# Editing a nanobody against the FKBP-type domain of mouse FKBP10

The starting design was a 122-residue nanobody modelled against an FKBP-type domain of mouse FKBP10, a peptidyl-prolyl cis-trans isomerase. Every structure and outcome described here was computed, not measured in an assay.

Target sequence: GDFIRYHYNCSLLDGTRLFSSHDYEAPQEITLGANKVIEGLDRGLQGMCVGERRQLIVPPHLAHGENGARGVPGSAVLLFEVELVSRE

Starting design: EVQLVESGGGVVQPGGSLRLSCAASGFTFRLYQMYWYRQAAGIERELIASIVGRGKTYYVDSVKGRFTISRDNSENTMYLQMNSLRAEDTGLYYCASGRDLVYRGEDEVDYWGQGTLVTVSS

A model of the two together, with the target as the first chain:
């Protein structure tokens, strides 16, 4: 339930870059557990300490599934590199 | 409530210029990717340009070199400078916004404006 600010880099396992919070002027903001982000990312952010960096490997059933989404192929496994910037 | 309000459309001769604006409210503008879409008669709405919060841009080939997308995060406004206009640029131009697909959603666009009409006629 904590409100956090964080950064992410998201890519396919082959290294193809998909999304980065660094393309924006500020860290991203969410309330953990509020169903705002894909499940694999929400789970992977749980329990991080401020300043911690973490690598997440997110299977498609916790992301965009067999059908994928715009710019994300179906059945894609996502590699996240995340950093917790602040909490509360 | 989210609002995207386009302005600046009008009638212009081929070779002319127009500048479209999109005023945004109801969301944290600097965290959203912004888009211009265009819809000509009898054709599905098509993406023509996009811009992320820090200003990285994308254009479809048909408008590259003629159109320039920009944004002012302090004014919550996106722009489209359209130069060297052609008859085929005639259409309804939509402002749109969305977040990276790390956020829940199945479409690149979360919010749409109502559109502003551009007519290029000789």
């Amino acid at each position: 339930g904590d409100f956090i600010r964080y950064h992410y880099n998201c890519s396919l396992l082959d290294g193809t870059r998909l999304f980065s919070s660094h393309d924006y002027e500020a860290p991203q903001e969410i309330t953990l557990g509020a169903n705002k982000v894909i499940e694999g990312l929400d789970r992977g952010l749980q329990g991080m300490c401020v300043g911690e960096r973490r690598q997440l490997i997110v299977p498609p059933h916790l992301a965009h599934g067999e059908n994928g989404a715009r710019g994300v192929p179906g059945s894609a496994v996502l590699l996240f590199e995340v950093e917790l910037v602040s909490r509360e | 409530e989210v609002q995207l309000v386009e302005s600046g459309g009008g009638v212009v001769q081929p070779g002319g210029s127009l500048r479209l604006s999109c005023a945004a409210s109801g969301f944290t503008f600097r965290l959203y990717q912004m888009y211009w879409y265009r819809q000509a008669a009898g054709i599905e709405r098509e993406l023509i340009a996009s811009i992320v919060g820090r200003g990285k841009t994308y254009y479809v080939d048909s408008v590259k070199g003629r159109f320039t997308i920009s944004r002012d995060n302090s004014e919550n406004t996106m722009y489209l400078q359209m130069n060297s206009l052609r008859a085929e640029d005639t259409g309804l131009y939509y402002c749109a916004s969305g977040r990276d697909l790390v956020y829940r959603g199945e479409d690149e666009v979360d919010y749409w404006g109502q559109g502003t009409l551009v007519t290029v006629s000789s």

Residues are numbered sequentially along each chain, without an antibody numbering scheme.

The binder's CDR3 loop supplied most of the interface. Its Val102 sat in a hydrophobic pocket lined by target Tyr8, Phe19, Leu41 and Phe80, with neighboring loop residues hydrogen-bonding around the rim. CDR2 lay against the target stretch from His22 to Glu25, and CDR1 touched target Ala26. Each trial edited the best design so far, called the current lead.

## Trial 1: D100P and V102T

In CDR3, Asp100 hydrogen-bonded to target Tyr8 and Tyr24, while Val102 occupied the pocket. With proline and threonine in their places, the predicted interaction lost strength against the current lead. The variant could not be placed reliably, and this trial alone could not apportion the loss.

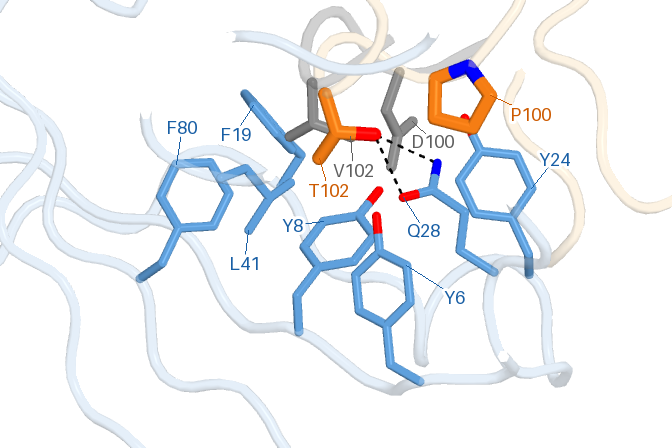
D100P and V102T near target Tyr8, Phe19, Tyr24 and Phe80, with old side chains gray, new ones orange and target residues blue. Here and below, any dashes link polar atoms that lie close in one sampled model; only those that persist from model to model count as bonds in the text.

## Trial 2: Q33I and R54L

Gln33 in CDR1 only grazed target Tyr24, whereas Arg54 in CDR2 hydrogen-bonded to the backbone of target His22 and Tyr24. In the model, the two hydrophobic replacements appeared to leave the binder worse at binding. Its position was too uncertain to show why.

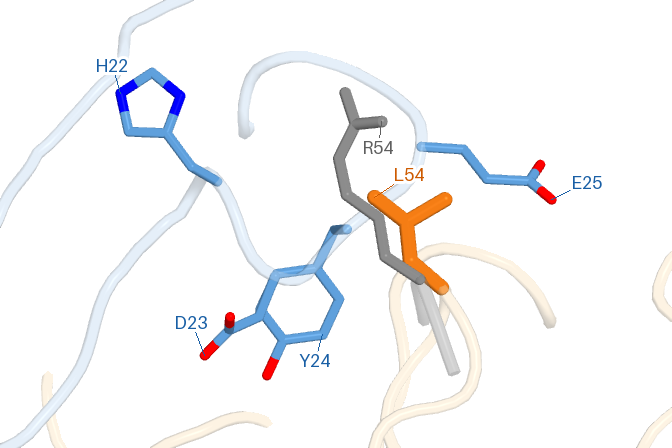
R54L beside target His22, Asp23, Tyr24 and Glu25.

## Trial 3: D100P

Proline alone replaced binder Asp100, which rested against target Phe19 besides bonding to the tyrosines. The edit was predicted to be unfavorable. No dependable structure emerged, but proline lacks a carboxylate and restricts the backbone, and either change could have unsettled CDR3. This edit may therefore have been enough to explain trial 1.

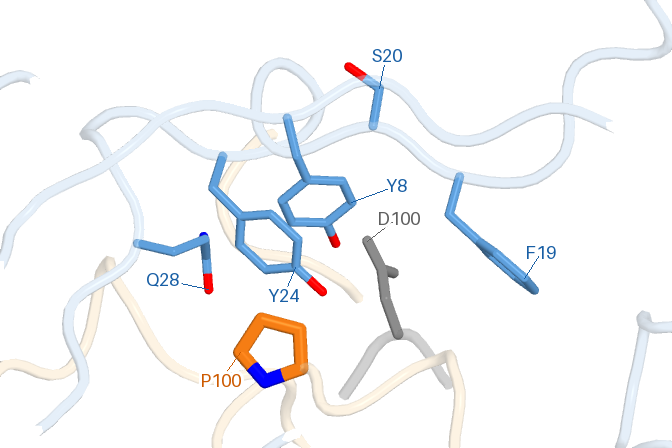
D100P near target Tyr8, Phe19 and Tyr24.

## Trial 4: L31V and K56H

Leu31 in CDR1 touched target Ala26, and Lys56 in CDR2 formed a salt bridge with target Asp23. The variant's modelled interaction was weaker than the current lead's. Its contacts were unresolved. Histidine, shorter than lysine and mostly uncharged, may have given up the salt bridge, though valine's shorter reach could also have mattered.

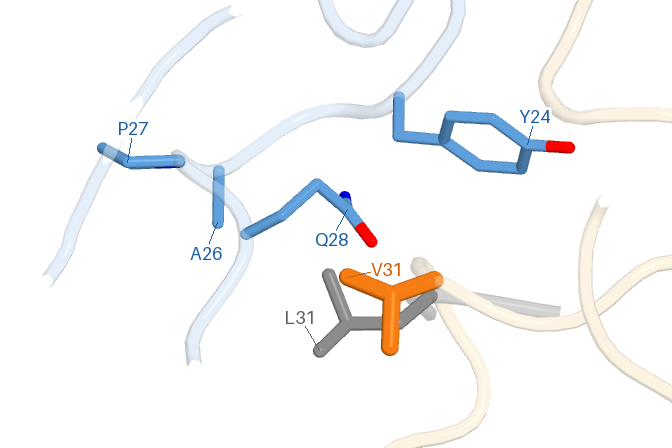
L31V near target Tyr24, Ala26, Pro27 and Gln28.

## Trial 5: V102W

Tryptophan replaced binder Val102, which sat in the pocket and shared a backbone hydrogen bond with target Ile38. The model suggested that this left the nanobody a poorer binder. No clear arrangement was found, but the large indole ring plausibly needed more room than the pocket offered.

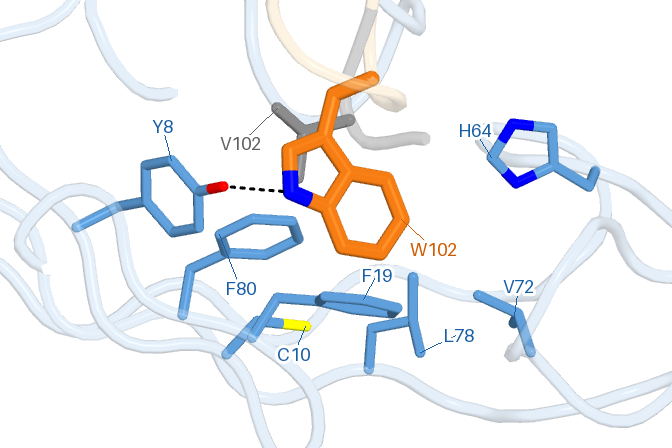
V102W among target Tyr8, Phe19, His64 and Phe80.

## Trial 6: D100W

Binder Asp100, the partner of target Tyr8, Phe19 and Tyr24, became tryptophan. The computed effect on binding was unfavorable. The new geometry was uncertain, yet losses with both proline and tryptophan suggested that this site suited a small hydrogen-bond acceptor.

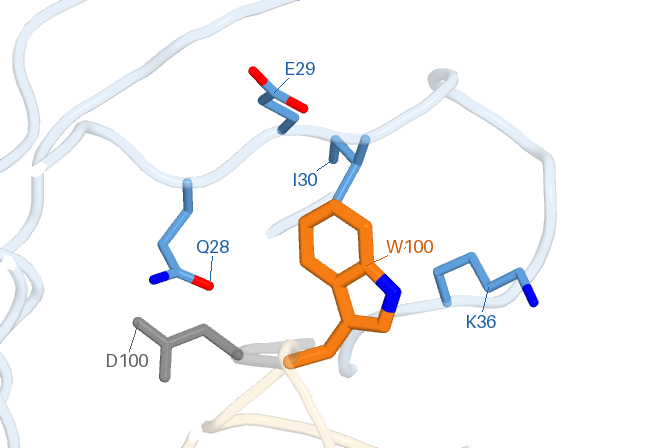
D100W with target Gln28, Glu29, Ile30 and Lys36, the old binder laid onto the new pose.

## Trial 7: R54I

Binder Arg54, which lay along target Asp23 to Glu25 and bonded to the nearby backbone, became isoleucine. The predicted interaction kept roughly the strength of the current lead, which stayed in place.

Ile54 preserved the packing and a backbone-to-backbone bond with target Asp23, but lost the bonds to His22 and Tyr24. Binder Arg30 also came to touch target Ala26. The lost bonds were apparently dispensable or compensated.

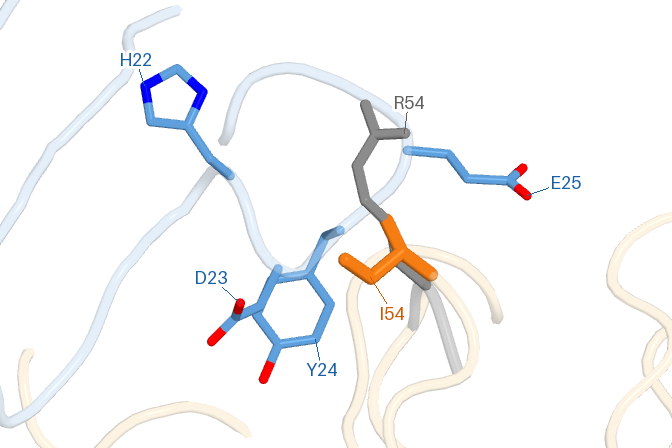
R54I beside target His22, Asp23, Tyr24 and Glu25.

## Trial 8: R54L and E108Q

Leucine replaced binder Arg54 beside target Asp23, and glutamine replaced Glu108, the CDR3 residue salt-bridged to target Arg70. In the model, the pair left binding about the same and was not kept. Although the contacts were unreliable, the result hinted that neither charge was essential. It also made Q33I the likelier source of the loss in trial 2.

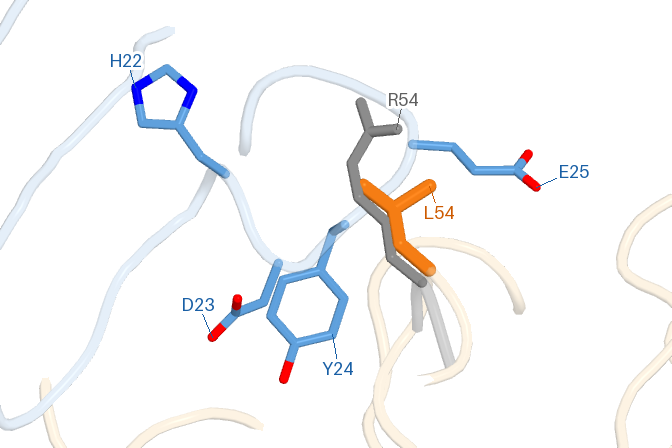
R54L along the target stretch from His22 to Glu25.

## Trial 9: R54K

Lysine replaced binder Arg54, retaining a positive charge beside target Asp23 and Glu25. The edit had no clear predicted effect and was set aside. Its placement was uncertain, but similar results with charged and hydrophobic residues pointed to a tolerant position.

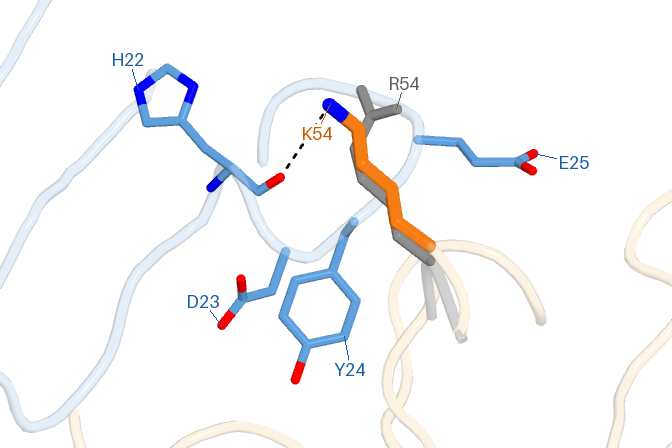
R54K near target His22, Asp23, Tyr24 and Glu25.

## Trial 10: K56R and R104S

Binder Lys56 paired with target Asp23, while Arg104 in CDR3 lay across target Asn35, Lys36 and Val37 and hydrogen-bonded to that loop's backbone. The variant's computed interaction lost strength against the current lead. No trustworthy structure was available. Since K56R preserved the charge, serine's inability to span the loop seemed the likelier cause, though neither edit was tested alone.

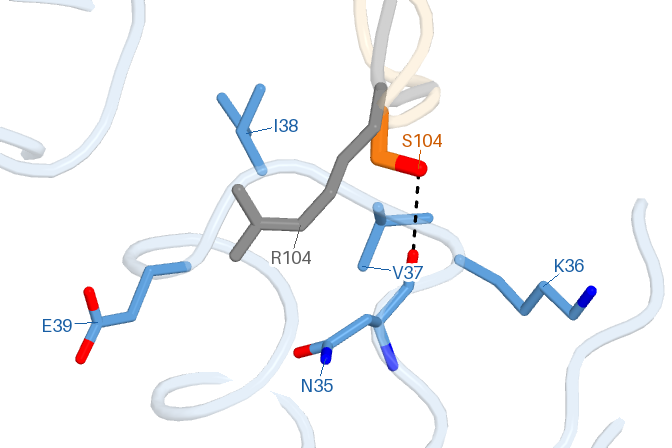
R104S beside target Asn35, Lys36, Val37 and Ile38.

## Trial 11: L101S

Leu101 in CDR3 leaned on target Phe19 and Arg70, and its backbone bonded to target His64. In the model, serine appeared to make the nanobody a better binder, and this variant replaced the starting design as the current lead.

Ser101 kept the Phe19 and His64 contacts and exchanged packing against Arg70 for a hydrogen bond to its backbone. A small hydroxyl group probably suited this polar edge better than leucine did. The gain came even though binder Asp100 lost its contacts with target Tyr24 and its packing against Tyr8.

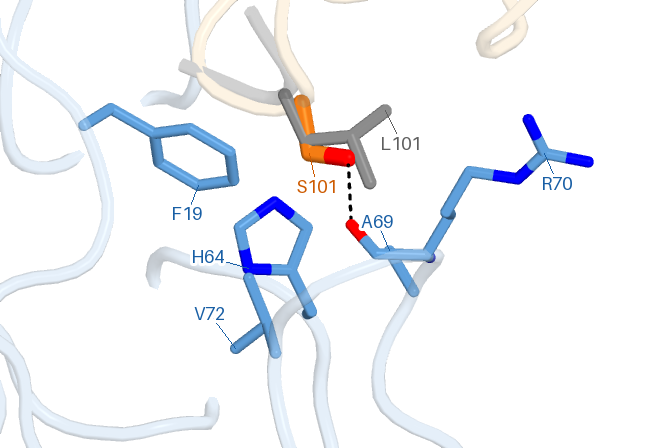
L101S near target Phe19, His64 and Arg70.

## Trial 12: V52F and Y103D

Val52 in CDR2 rested on target Asp23 and Tyr24. Tyr103 in CDR3 hydrogen-bonded to target Gln28 and touched Val37. Together, the edits were predicted to be strongly unfavorable. The complex was poorly defined, so the causes remained conjecture: aspartate may have put a charge against nonpolar surface, phenylalanine may have crowded CDR2, or both.

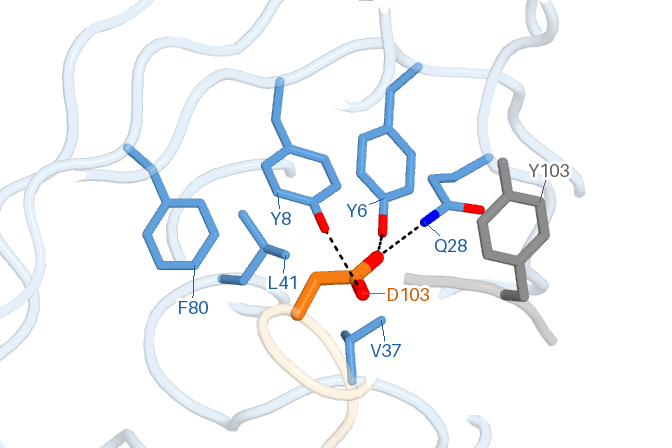
Y103D near target Tyr8, Gln28 and Val37, the old binder laid onto the new pose.

## Trial 13: V52I

Isoleucine added one carbon to binder Val52, where it met target Asp23 and Tyr24. The predicted interaction gained greatly in strength, and V52I joined L101S in the current lead.

Ile52 touched the same residues, but its neighbors shifted. Binder Arg54 formed a salt bridge with target Glu25 while releasing the backbone of His22 and Asp23. Binder Lys56 packed against target Asp23, and binder Leu31 moved from target Ala26 to Glu29. Slightly fuller packing may have seated CDR2 better against this acidic patch.

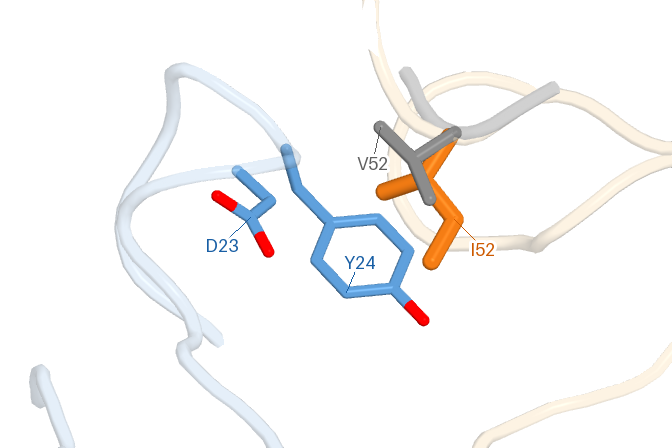
V52I against target Asp23 and Tyr24.

## Trial 14: Q33D

Aspartate replaced binder Gln33, which scarcely reached target Tyr24. Modelled binding appeared no better or worse, so the edit was not carried forward.

Asp33 packed against Tyr24 and hydrogen-bonded to it. Binder Arg30 and Leu31 met target Ala26, and binder Tyr35 bonded to target Arg70. However, the binder lost its Ile52 packing and Arg54 salt bridge, so gains around CDR1 seemed to be offset in CDR2.

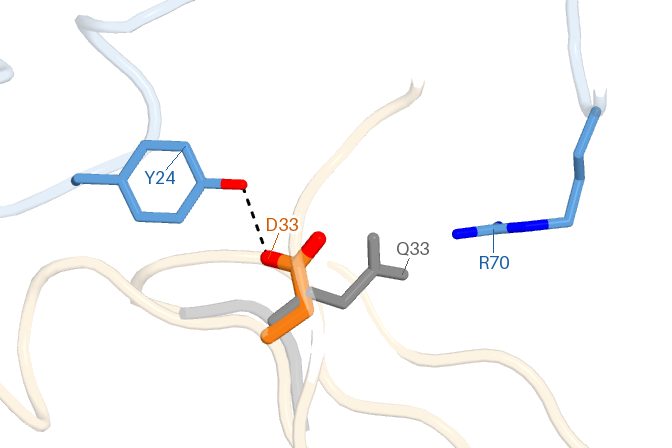
Q33D with target Tyr24 and Arg70.

## Trial 15: I52W

Tryptophan replaced binder Ile52 against target Asp23 and Tyr24. The prediction for binding was unfavorable, and isoleucine stayed.

Trp52 still touched both residues, but binder Leu31 and Arg54 returned to their earlier contacts, giving up the salt bridge to target Glu25. Binder Val102 also lost contact with target Val37. The bulky ring probably undid the seating that isoleucine allowed.

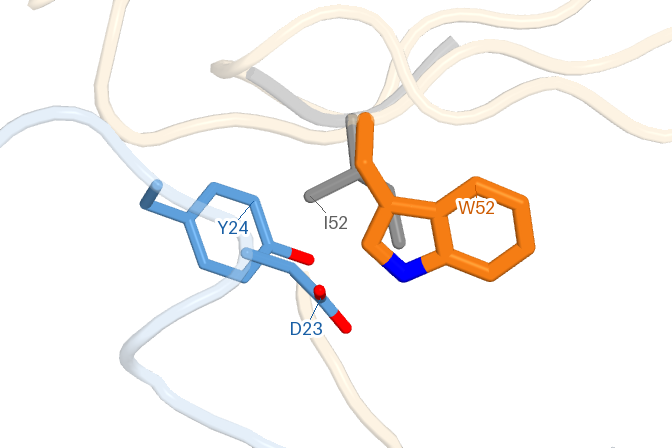
I52W against target Asp23 and Tyr24.

## Trial 16: V102T and D107G

In the current lead, Val102 touched target Tyr8, Phe19, Val37 and Phe80, while Asp107, also in CDR3, had no consistent target contact. The variant's predicted interaction gained a little strength, and both edits were kept.

Thr102, similar in shape to valine, retained the Tyr8 and Phe80 contacts and the backbone bond to target Ile38, but lost Phe19 and Val37. Gly107 made no steady contact either. These contacts did not explain the gain, and neither edit could be credited alone.

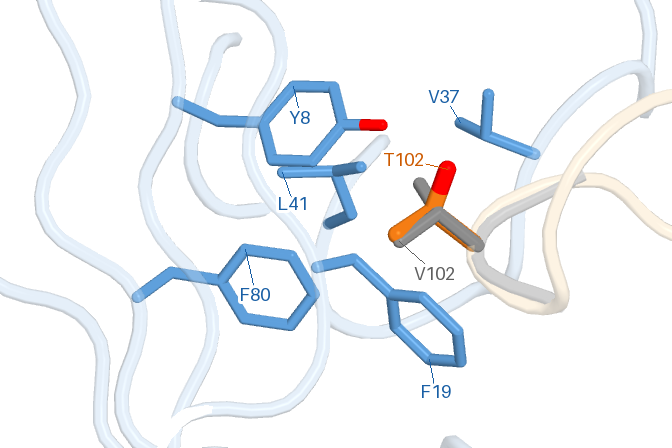
V102T among target Tyr8, Phe19, Val37, Leu41 and Phe80.

## The design with V52I, L101S, V102T and D107G

The best design overall was: EVQLVESGGGVVQPGGSLRLSCAASGFTFRLYQMYWYRQAAGIERELIASIIGRGKTYYVDSVKGRFTISRDNSENTMYLQMNSLRAEDTGLYYCASGRDSTYRGEGEVDYWGQGTLVTVSS

Its predicted binding was far better than that of the start, and its interface was modelled with moderate confidence.

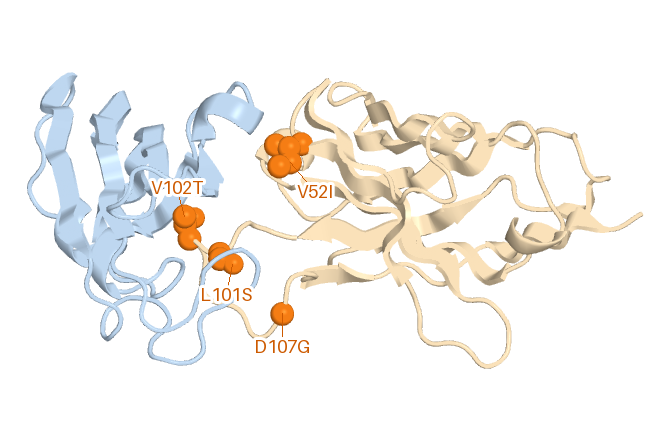
The whole final complex, with the target pale blue, the binder pale orange and side chains that differ from the start as orange spheres.

## What this target wants from a binder

The predictions favored compact CDR3 residues in and around the pocket: Asp100 bonding to target Tyr8, Ser101 bonding to the backbone of target Arg70, and a small branched threonine or valine at 102. Binder Tyr103, beside target Gln28, and Arg104, along the target's Asn35 to Val37 loop, looked worth preserving, although each was changed only as part of a pair.

In CDR2, the predictions favored a medium-sized aliphatic residue, isoleucine, at 52 against target Asp23 and Tyr24. The salt bridge from binder Lys56 to target Asp23 probably helped, while position 54 tolerated varied side chains in the starting design.

The predictions argued against tryptophan at binder positions 52, 100 and 102, and against proline at 100. Modest changes that fitted the local surface fared better than large added rings.